# Reading a nanobody interface on a RelE/ParE family toxin, one substitution at a time

The target is a RelE/ParE family toxin from *Paludibaculum*, the toxin half of a type II toxin-antitoxin system. The binder is a nanobody, a single antibody domain that usually grips its target through three loops, CDR1, CDR2 and CDR3. Every structure and every outcome described here was computed; none of it was measured in the laboratory.

Target sequence: MDFHFADRALERLYTHNEGASKYPAEVVRLFLRRVRHIESAQDIRDLRTPRSLHFEKLSGKLAGLCSLRLNDQCRLIFSEEETKAGKGIAIREISKHYGD

Starting nanobody: QVQLVESGGGLVQPGGSLRLSCVASGFTIRFFNMNWFRQAPGKEREFVAGVQWNDGATYYADSVKGRFTVSRDDAKNTVYLQMNSLKPEDTGVYYCKREGLLSGDDLWGQGTQVTVSS

Folding the sequences together gives this model.
């Protein structure tokens, strides 16, 4: 799927490993792996189907956002975007606070 | 560098107007809720106005409703605060904020001073 980063810090983490010390090393590895999953997906169903990804559509004040699990404490937050070429992914945030 | 830079503050007479700008660098404001806060001397920082990312809905503190207008220019990656009918009570440092999504990690600018002299 086409994707981009809404935040340049996440882009540079992916492309250059910049700012990796902000996160546990495990979180950085899982972030890179999840972005590669998004890159190789044909559409959103490839992200929704694997149970290990724990795909969620968020609701309420977070409506329009989706998440994928990184580990027990972190999720990757993104949204689907409509483009002239079709659907894409905007990667928005690594959340350090999982489920309260 | 991910940052917010406010500008447009200054000294103005009561009843006057100012337009504040908040320029975002290193991220796309279209994807985030953006807010204005202010802090008067000796007081805590308080909410002023905001604009939601998904539908562009705007909302205001009661003290500024009808006088202030928040807007967003996605092409310039900038949020504005138009302040009309200014009062001495509006004096303070005005801060732009990018609201954190799930994590609550807010991003703040350094602020711009607004002084309404009586």
């Amino acid at each position: 799927m086409d994707f981009h980063f809404a935040d340049r810090a996440l882009e540079r983490l992916y492309t250059h490993n910049e700012g990796a010390s902000k996160y546990p090393a495990e979180v950085v590895r899982l972030f890179l792996r999840r972005v590669r999953h998004i890159e190789s997906a044909q559409d959103i169903r490839d992200l929704r189907t694997p149970r290990s990804l724990h795909f969620e559509k968020l609701s309420g004040k977070l409506a329009g956002l989706c998440s994928l699990r990184l580990n027990d404490q972190c999720r990757l937050i993104f949204s689907e975007e409509e483009t002239k070429a079709g659907k894409g992914i905007a990667i928005r945030e690594i959340s350090k606070h999982y489920g309260d | 560098q991910v940052q917010l830079v406010e500008s447009g503050g200054g000294l103005v007479q009561p009843g006057g107007s100012l337009r504040l700008s908040c320029v975002a660098s290193g991220f796309t404001i279209r994807f985030f809720n953006m807010n204005w806060f202010r802090q008067a001397p000796g007081k805590e920082r308080e909410f002023v106005a905001g604009v939601q990312w998904n539908d562009g809905a705007t909302y205001y503190a009661d003290s500024v409703k009808g006088r202030f207008t928040v807007s967003r220019d996605d092409a310039k990656n900038t949020v504005y605060l138009q302040m009309n009918s200014l009062k001495p009570e509006d004096t303070g440092v005005y801060y732009c904020k990018r609201e954190g999504l799930l994590s609550g990690d807010d991003l703040w600018g350094q602020g711009t001073q607004v002084t309404v002299s009586s």

Residues are numbered sequentially along each chain, not by an antibody numbering scheme.

In the starting model, CDR1 and CDR3 did most of the work. In CDR1, Phe31 lay against the target's His4, Ala6, Glu81, Ala90 and Arg92, and its backbone hydrogen-bonded to Arg92. Phe32 touched the target's Ala6, Arg30 formed a salt bridge with Glu81, and the backbones of Gly26 and Thr28 hydrogen-bonded to those of Arg8 and Ala6. CDR2 contributed Trp53, which rested on the target's Gly64, Leu65 and Arg92. In CDR3, Arg98 formed a salt bridge with the target's Asp7, while Leu101, Leu102 and Ser103 ran along Glu93 and its neighbors. This design was the first baseline.

## Trial 1: L101F + L102Q

Here is the takeaway for L101F + L102Q: binding was predicted to deteriorate, so the baseline stayed as it was. Both residues sit in CDR3. In the baseline, Leu101 packed against the target's Leu65, Arg92 and Glu93, and Leu102 against Leu62, Ile77 and Ser95; each also made a backbone hydrogen bond to Glu93. The mutant gave no reliable pose, so its new contacts could not be read. One plausible reason is that glutamine, being polar, was a poor replacement for leucine beside the target's greasy Leu62 and Ile77. The two substitutions were not separated, however, so the share of each is unknown.

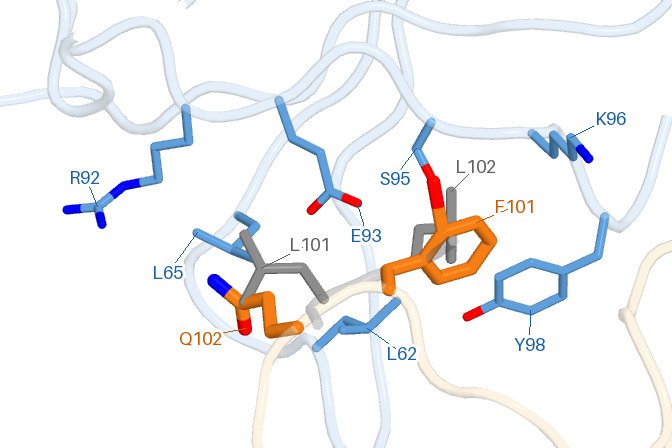
L101F and L102Q near the target's Leu62, Leu65, Arg92, Glu93, Ser95, Lys96 and Tyr98, with the old side chains in gray, the new ones in orange and the target's residues in blue. In every panel, a dashed line is a polar contact in that particular model; some don't hold up in repeat predictions, and the text doesn't count them.

## Trial 2: F32W

Adding F32W to the binder was predicted to make binding weaker, and the baseline was kept. Phe32, in CDR1, made one modest contact, packing against the target's Ala6. Tryptophan is also aromatic but considerably larger. The mutant's pose was too uncertain to show where the new ring went, so the extra bulk is only a possible explanation: a small alanine contact may not have had room for it.

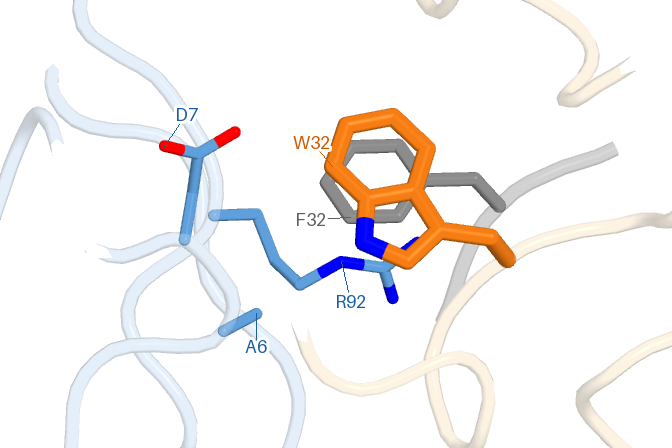
F32W near the target's Ala6, Asp7 and Arg92.

## Trial 3: G26M

It is G26M whose consequences for binding are reported here: binding was predicted to improve, and this mutant became the new baseline. Residue 26 lies at the start of CDR1. As glycine it had no side chain to offer, and it met the target only through a hydrogen bond between its backbone and that of Arg8. Methionine kept that bond and added a side chain that packed against Arg8. The likely benefit was this additional contact surface, gained without giving up the backbone bond.

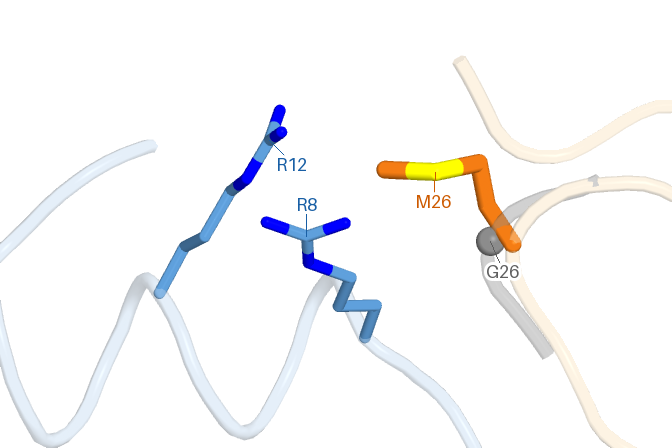
G26M near the target's Arg8 and Arg12.

## Trial 4: M26D + R98Q

The takeaway for M26D + R98Q was a large predicted loss of binding, and the baseline, with Met26, remained. Met26 had been packing on the target's Arg8 while its backbone bonded to the same residue. Arg98, in CDR3, had held a salt bridge with the target's Asp7. No dependable pose emerged for the mutant. An aspartate near Arg8 might look attractive on charge alone, but glutamine is neutral and could not replace the salt bridge to Asp7, which may account for part of the loss. The pair was tested together, so neither substitution can be blamed individually.

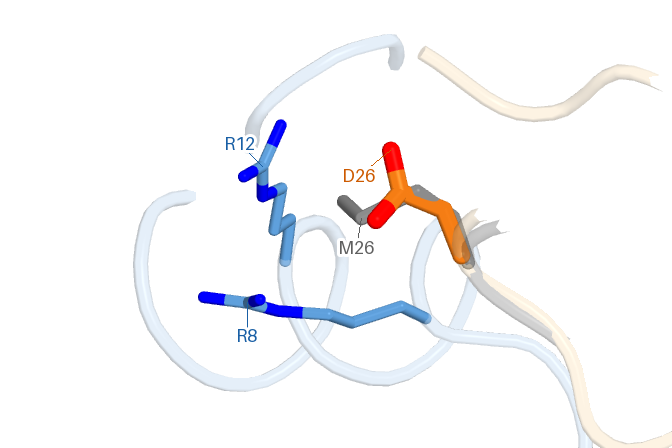
M26D, laid onto the earlier design's pose, near the target's Arg8 and Arg12.

## Trial 5: T28G + F32S

Adding T28G + F32S to the binder was expected to make binding much weaker, leaving the baseline in place. Both positions are in CDR1 and both met the target's Ala6: Thr28 through a backbone-to-backbone hydrogen bond, Phe32 through packing. The mutant's contacts could not be modelled with confidence. Serine is small and polar, so it probably could not supply the greasy surface of phenylalanine. Glycine may also have made the loop more flexible, but the trial did not distinguish the two effects.

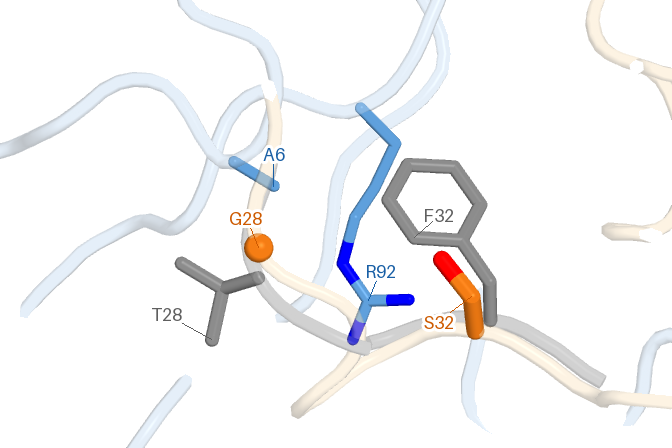
F32S and T28G, laid onto the earlier design's pose, near the target's Ala6 and Arg92.

## Trial 6: F31L + F32L

It is F31L + F32L whose consequences are reported here: binding was predicted to worsen greatly, and the baseline did not change. Phe31 was the central CDR1 contact, touching the target's His4, Ala6, Glu81, Ala90 and Arg92, with a backbone hydrogen bond to Arg92. Phe32 packed on Ala6 beside it. Leucine is hydrophobic too, but smaller and not aromatic. With no trustworthy pose for the mutant, the inference is that greasiness alone was not enough here and that the flat, broad rings mattered. Which of the two losses counted more was left open.

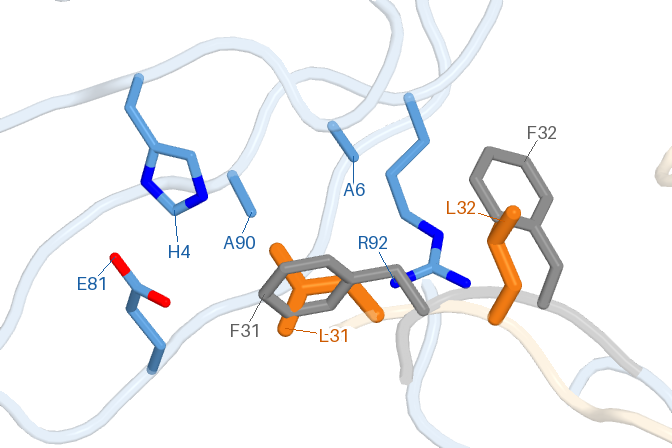
F31L and F32L near the target's His4, Ala6, Glu81, Ala90 and Arg92.

## Trial 7: F31N

Here is the takeaway for F31N: binding was predicted to deteriorate severely, and the baseline stood. This mutant changed residue 31 alone, so the outcome belongs to that position. The phenylalanine had spread over the target's His4, Ala6, Glu81, Ala90 and Arg92. Asparagine is smaller and polar, and the model found no convincing arrangement for it. It probably could not cover the same surface, even though it could in principle form hydrogen bonds.

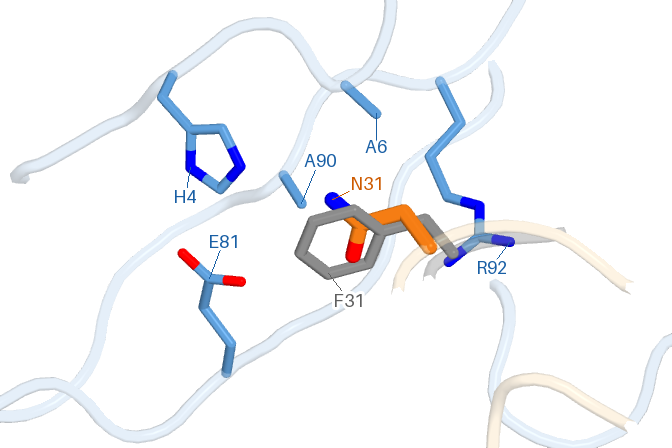
F31N near the target's His4, Ala6, Glu81, Ala90 and Arg92.

## Trial 8: R98L + S103L

Adding R98L + S103L to the binder was predicted to make binding far weaker, and the baseline was retained. Arg98 had its salt bridge with the target's Asp7. Ser103, farther along CDR3, hydrogen-bonded to Glu93, made a backbone hydrogen bond to Ser95 and packed on Ser95. No clear pose was obtained for the mutant. Leucine carries no charge and cannot hydrogen-bond through its side chain, so it likely suited neither polar setting, although the trial cannot apportion the damage.

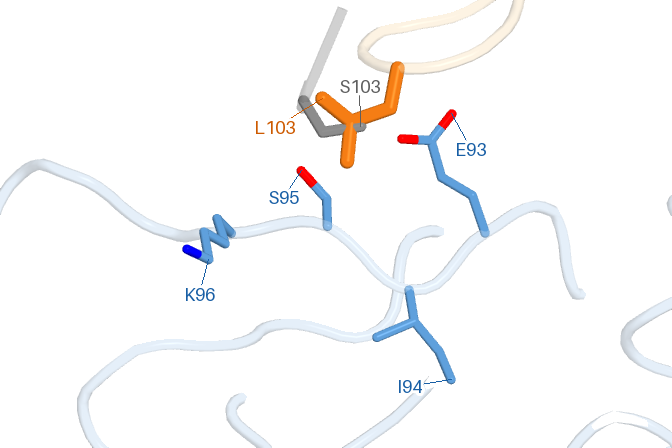
S103L near the target's Glu93, Ile94, Ser95 and Lys96.

## Trial 9: N33E + D105K

It is N33E + D105K whose consequences are reported here: binding was predicted to worsen by a large margin, so the baseline carried on. Both residues were at the fringe of the interface. Asn33, in CDR1, only grazed the target's Lys61, and Asp105, in CDR3, only grazed Glu93. By simple charge matching, glutamate near a lysine and lysine near a glutamate both look sensible. The prediction disagreed, the mutant's pose was unclear, and the baseline contacts do not explain why.

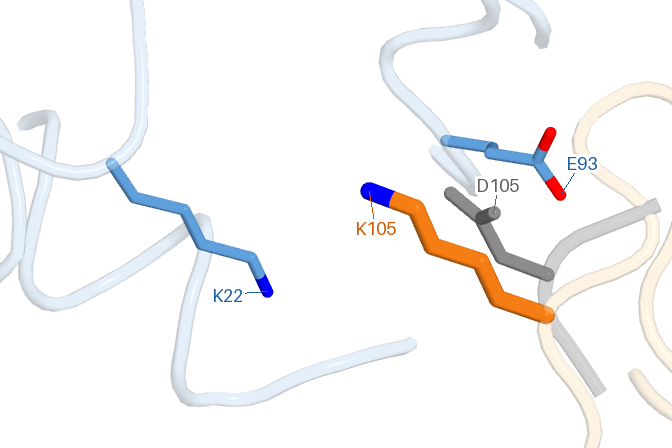
D105K near the target's Lys22 and Glu93.

## Trial 10: F31R

The takeaway for F31R was a steep predicted drop in binding, and the baseline was unchanged. Position 31 was again tested alone. Its phenylalanine packed among the target's His4, Ala6, Glu81, Ala90 and Arg92. Arginine is long and positively charged, and although Glu81 might have attracted it, Arg92 would be expected to repel it. That repulsion, together with the loss of the aromatic ring, is a reasonable explanation, but the mutant's pose was too uncertain to confirm it.

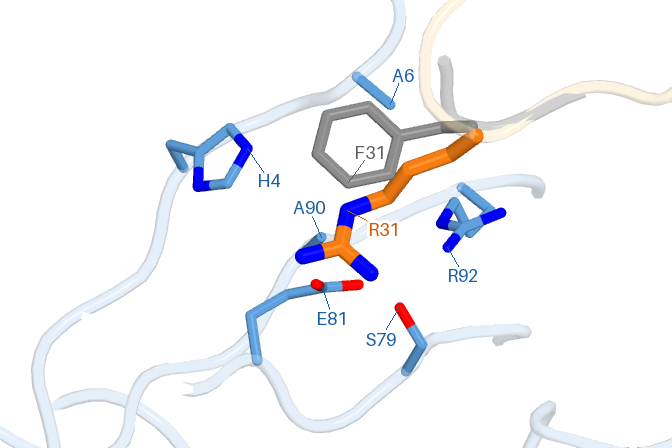
F31R, laid onto the earlier design's pose, near the target's His4, Ala6, Ser79, Glu81, Ala90 and Arg92.

## Trial 11: N54L + D105K

Adding N54L + D105K to the binder was expected to make binding much weaker, and the baseline was kept. Asn54, in CDR2, made only slight contact with the target's Ala63, and Asp105 had the same light touch on Glu93 as before. Leucine beside an alanine is not an obvious mismatch, and neither residue was a major contact. The model offered no reliable pose, and the known contacts leave the size of the loss unexplained. D105K had now appeared in two poor mutants, but never by itself.

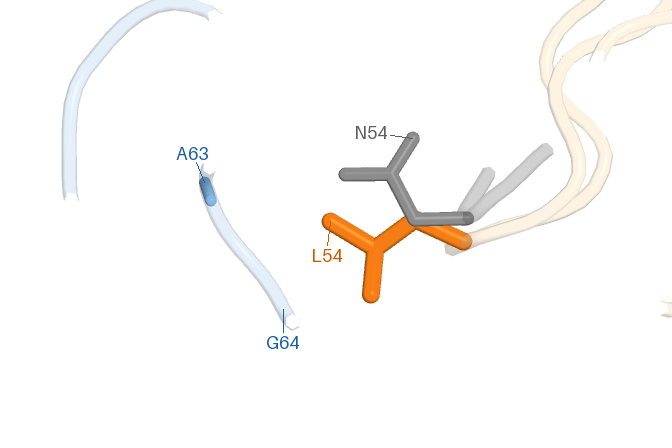
N54L near the target's Ala63 and Gly64.

## Trial 12: L101Y

It is L101Y whose consequences for binding are reported here: binding was predicted to worsen greatly, and the baseline held its place. Leu101 packed against the target's Leu65, Arg92 and Glu93 and made a backbone hydrogen bond to Glu93. Here it was changed alone. Tyrosine is bulkier than leucine and carries a polar hydroxyl group. It may simply have been too large for this spot, although without a confident pose that remains an inference.

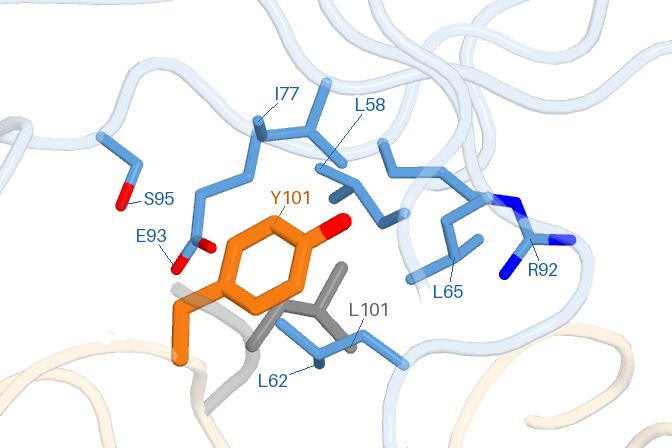
L101Y, laid onto the earlier design's pose, near the target's Leu58, Leu62, Leu65, Ile77, Arg92, Glu93 and Ser95.

## Trial 13: F31W + F32Y

Here is the takeaway for F31W + F32Y: binding was predicted to improve, and this mutant became the new baseline. Trp31 kept every contact of Phe31, including the backbone hydrogen bond to the target's Arg92, and added Ser79. Tyr32 still packed on Ala6, and its side chain now hydrogen-bonded to the backbone of Arg92. Elsewhere, Met26 gained contact with Arg12, while Trp53 lost contact with Leu65. The larger ring and the new hydroxyl group probably both helped, but the trial did not show how much each contributed.

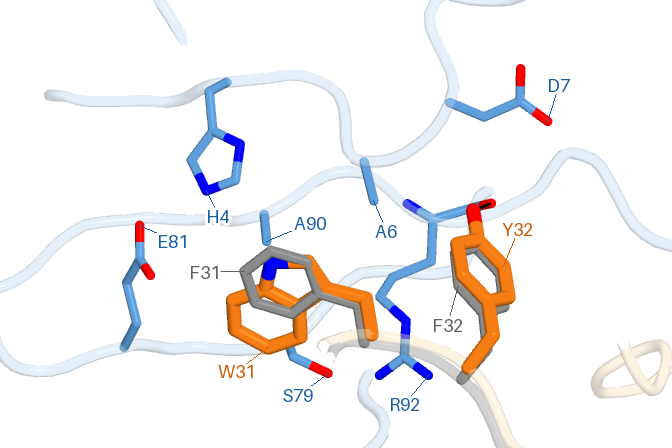
F31W and F32Y near the target's His4, Ala6, Asp7, Ser79, Glu81, Ala90 and Arg92.

## Trial 14: W53Y + L101R

Adding W53Y + L101R to the binder was predicted to make binding far weaker, so the baseline stayed. Trp53, in CDR2, packed on the target's Gly64 and Arg92. Leu101 packed on Arg92 and Glu93, with its backbone bonded to Glu93. The mutant could not be placed confidently. The new arginine would have brought a positive charge close to the target's Arg92, a likely source of repulsion. Tyrosine, a smaller aromatic than tryptophan, may also have cost some contact, and the two effects remain entangled.

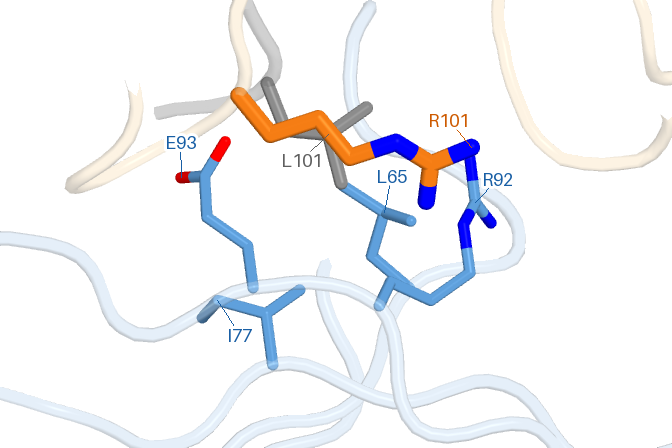
L101R, laid onto the earlier design's pose, near the target's Leu65, Ile77, Arg92 and Glu93.

## Trial 15: G100L + L102F

It is G100L + L102F whose consequences are reported here: binding was predicted to improve, and the mutant became the baseline. Gly100 had barely reached the target's Glu93; Leu100 packed against it. Leu102 had covered Leu62, Ile77 and Ser95; Phe102 kept those contacts, added Leu58, Leu65, Glu93 and Tyr98, and gained a backbone-to-backbone hydrogen bond with Lys96 alongside its existing backbone bond to Glu93.

The surroundings shifted too. Trp53 regained Leu65, and Asp105 formed a salt bridge with Lys96, while Leu101 lost its packing on Arg92 and Glu93, and Ser103 its packing on Ser95. The larger aromatic side chain probably suited this greasy patch, though G100L may have contributed as well.

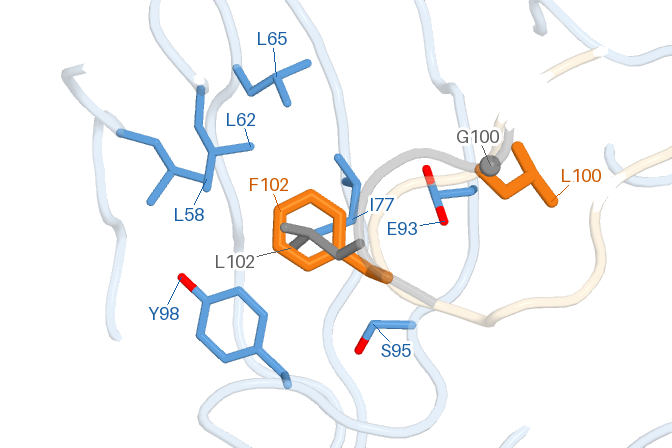
L102F and G100L near the target's Leu58, Leu62, Leu65, Ile77, Glu93, Ser95 and Tyr98.

## Trial 16: R98Q + S103N

The takeaway for R98Q + S103N was a large predicted loss of binding, and the baseline was not replaced. Arg98 still held its salt bridge with the target's Asp7. Ser103 now made a backbone hydrogen bond to Glu93 and packed on Lys96. The mutant's pose was not dependable. Losing the positive charge opposite Asp7 is the simplest candidate for the cause, but asparagine, larger than serine, was introduced at the same time and cannot be excluded.

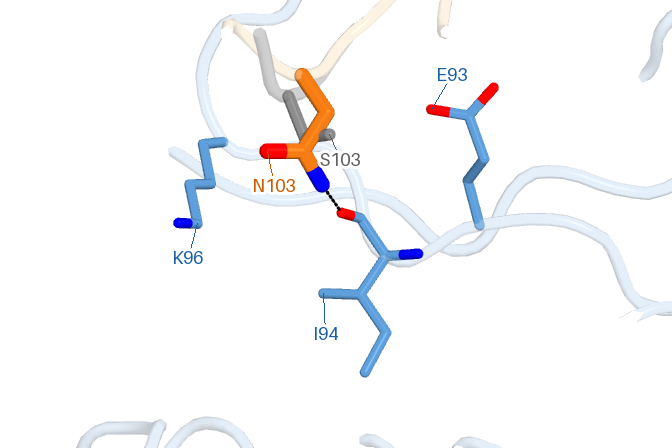
S103N near the target's Glu93, Ile94 and Lys96.

## Trial 17: W31D + Y32V

Adding W31D + Y32V to the binder was expected to make binding much weaker, and the baseline remained. Trp31 covered the target's His4, Ala6, Ser79, Glu81, Ala90 and Arg92, and Tyr32 packed on Ala6 while its side chain bonded to the backbone of Arg92. Neither replacement is aromatic. Aspartate would also have placed a negative charge near Glu81, and valine cannot make tyrosine's hydrogen bond. These losses plausibly added up, but no confident pose was available to test that.

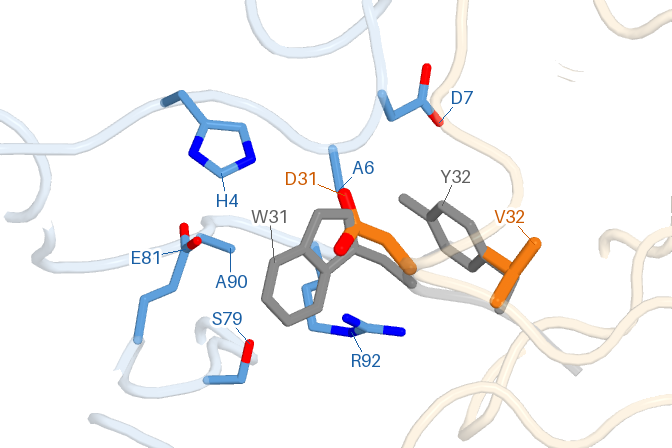
W31D and Y32V near the target's His4, Ala6, Asp7, Ser79, Glu81, Ala90 and Arg92.

## Trial 18: W53N + S103R

It is W53N + S103R whose consequences are reported here: binding was predicted to worsen greatly, and the baseline was kept. Trp53 packed on the target's Gly64, Leu65 and Arg92; Ser103 packed on Lys96 and made its backbone bond to Glu93. Asparagine is much smaller than tryptophan and not aromatic, so it probably gave up most of that coverage. Arginine beside Lys96 may have added repulsion, despite the nearby Glu93. The mutant yielded no clear pose, and the two substitutions were not tested apart.

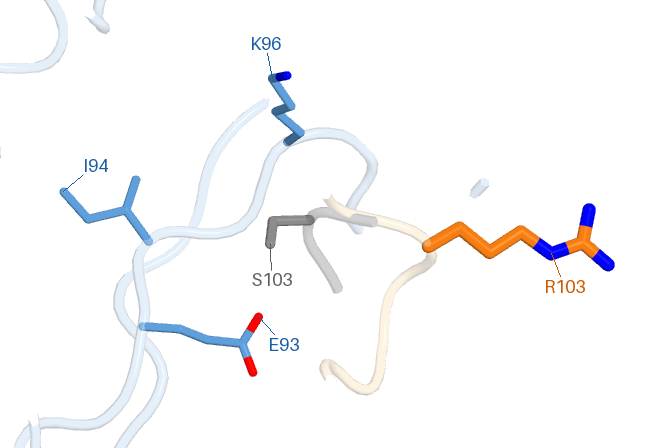
S103R, laid onto the earlier design's pose, near the target's Glu93, Ile94 and Lys96.

## The overall best design

The best design was the mutant from trial 15. It carried G26M, F31W + F32Y and G100L + L102F, and was predicted to bind far better than the starting nanobody.

Final nanobody: QVQLVESGGGLVQPGGSLRLSCVASMFTIRWYNMNWFRQAPGKEREFVAGVQWNDGATYYADSVKGRFTVSRDDAKNTVYLQMNSLKPEDTGVYYCKRELLFSGDDLWGQGTQVTVSS

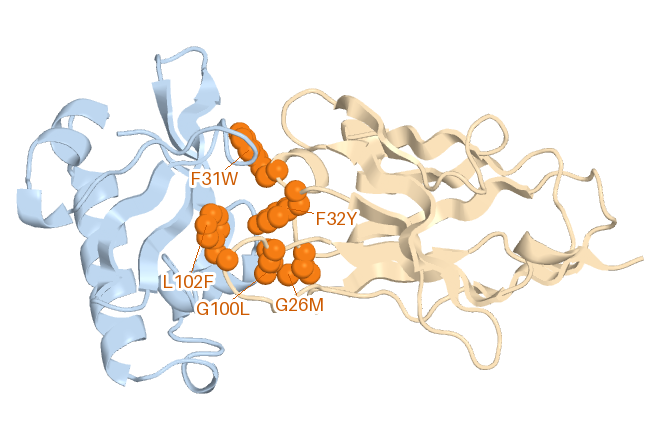
The whole final complex, with the target in pale blue, the binder in pale orange and the side chains that differ from the start as orange spheres.

## What this target wants from a binder

The predictions favored a broad aromatic side chain at binder position 31, lying across the target's His4, Ala6, Glu81, Ala90 and Arg92. Asparagine and arginine failed there on their own, and leucine and aspartate failed in pairs. Position 32 appeared to favor a mid-sized aromatic: tyrosine succeeded alongside Trp31, while tryptophan, tested alone on the starting design, did not.

In CDR3, position 102 favored a large hydrophobic side chain against the target's Leu58, Leu62, Leu65 and Ile77, with phenylalanine doing well beside Leu100. Position 101 favored leucine: tyrosine failed alone, and phenylalanine and arginine failed in company. At position 26, methionine's packing on Arg8 was the one gain traced to a single substitution.

Some positions are best left alone, with less certainty. Arg98, opposite the target's Asp7, Trp53, over Gly64, Leu65 and Arg92, and the small Ser103 were each replaced only in pairs, and every such pair was predicted to do far worse. The same was true of Asp105, which ended up paired with the target's Lys96; a lysine there would now be expected to repel it.

The broader lesson is to cover the greasy patches with well-sized hydrophobic or aromatic side chains, keep the charge pairs, and avoid small polar or charged replacements at the central contacts. Matching charges by eye at the fringe was not a dependable guide.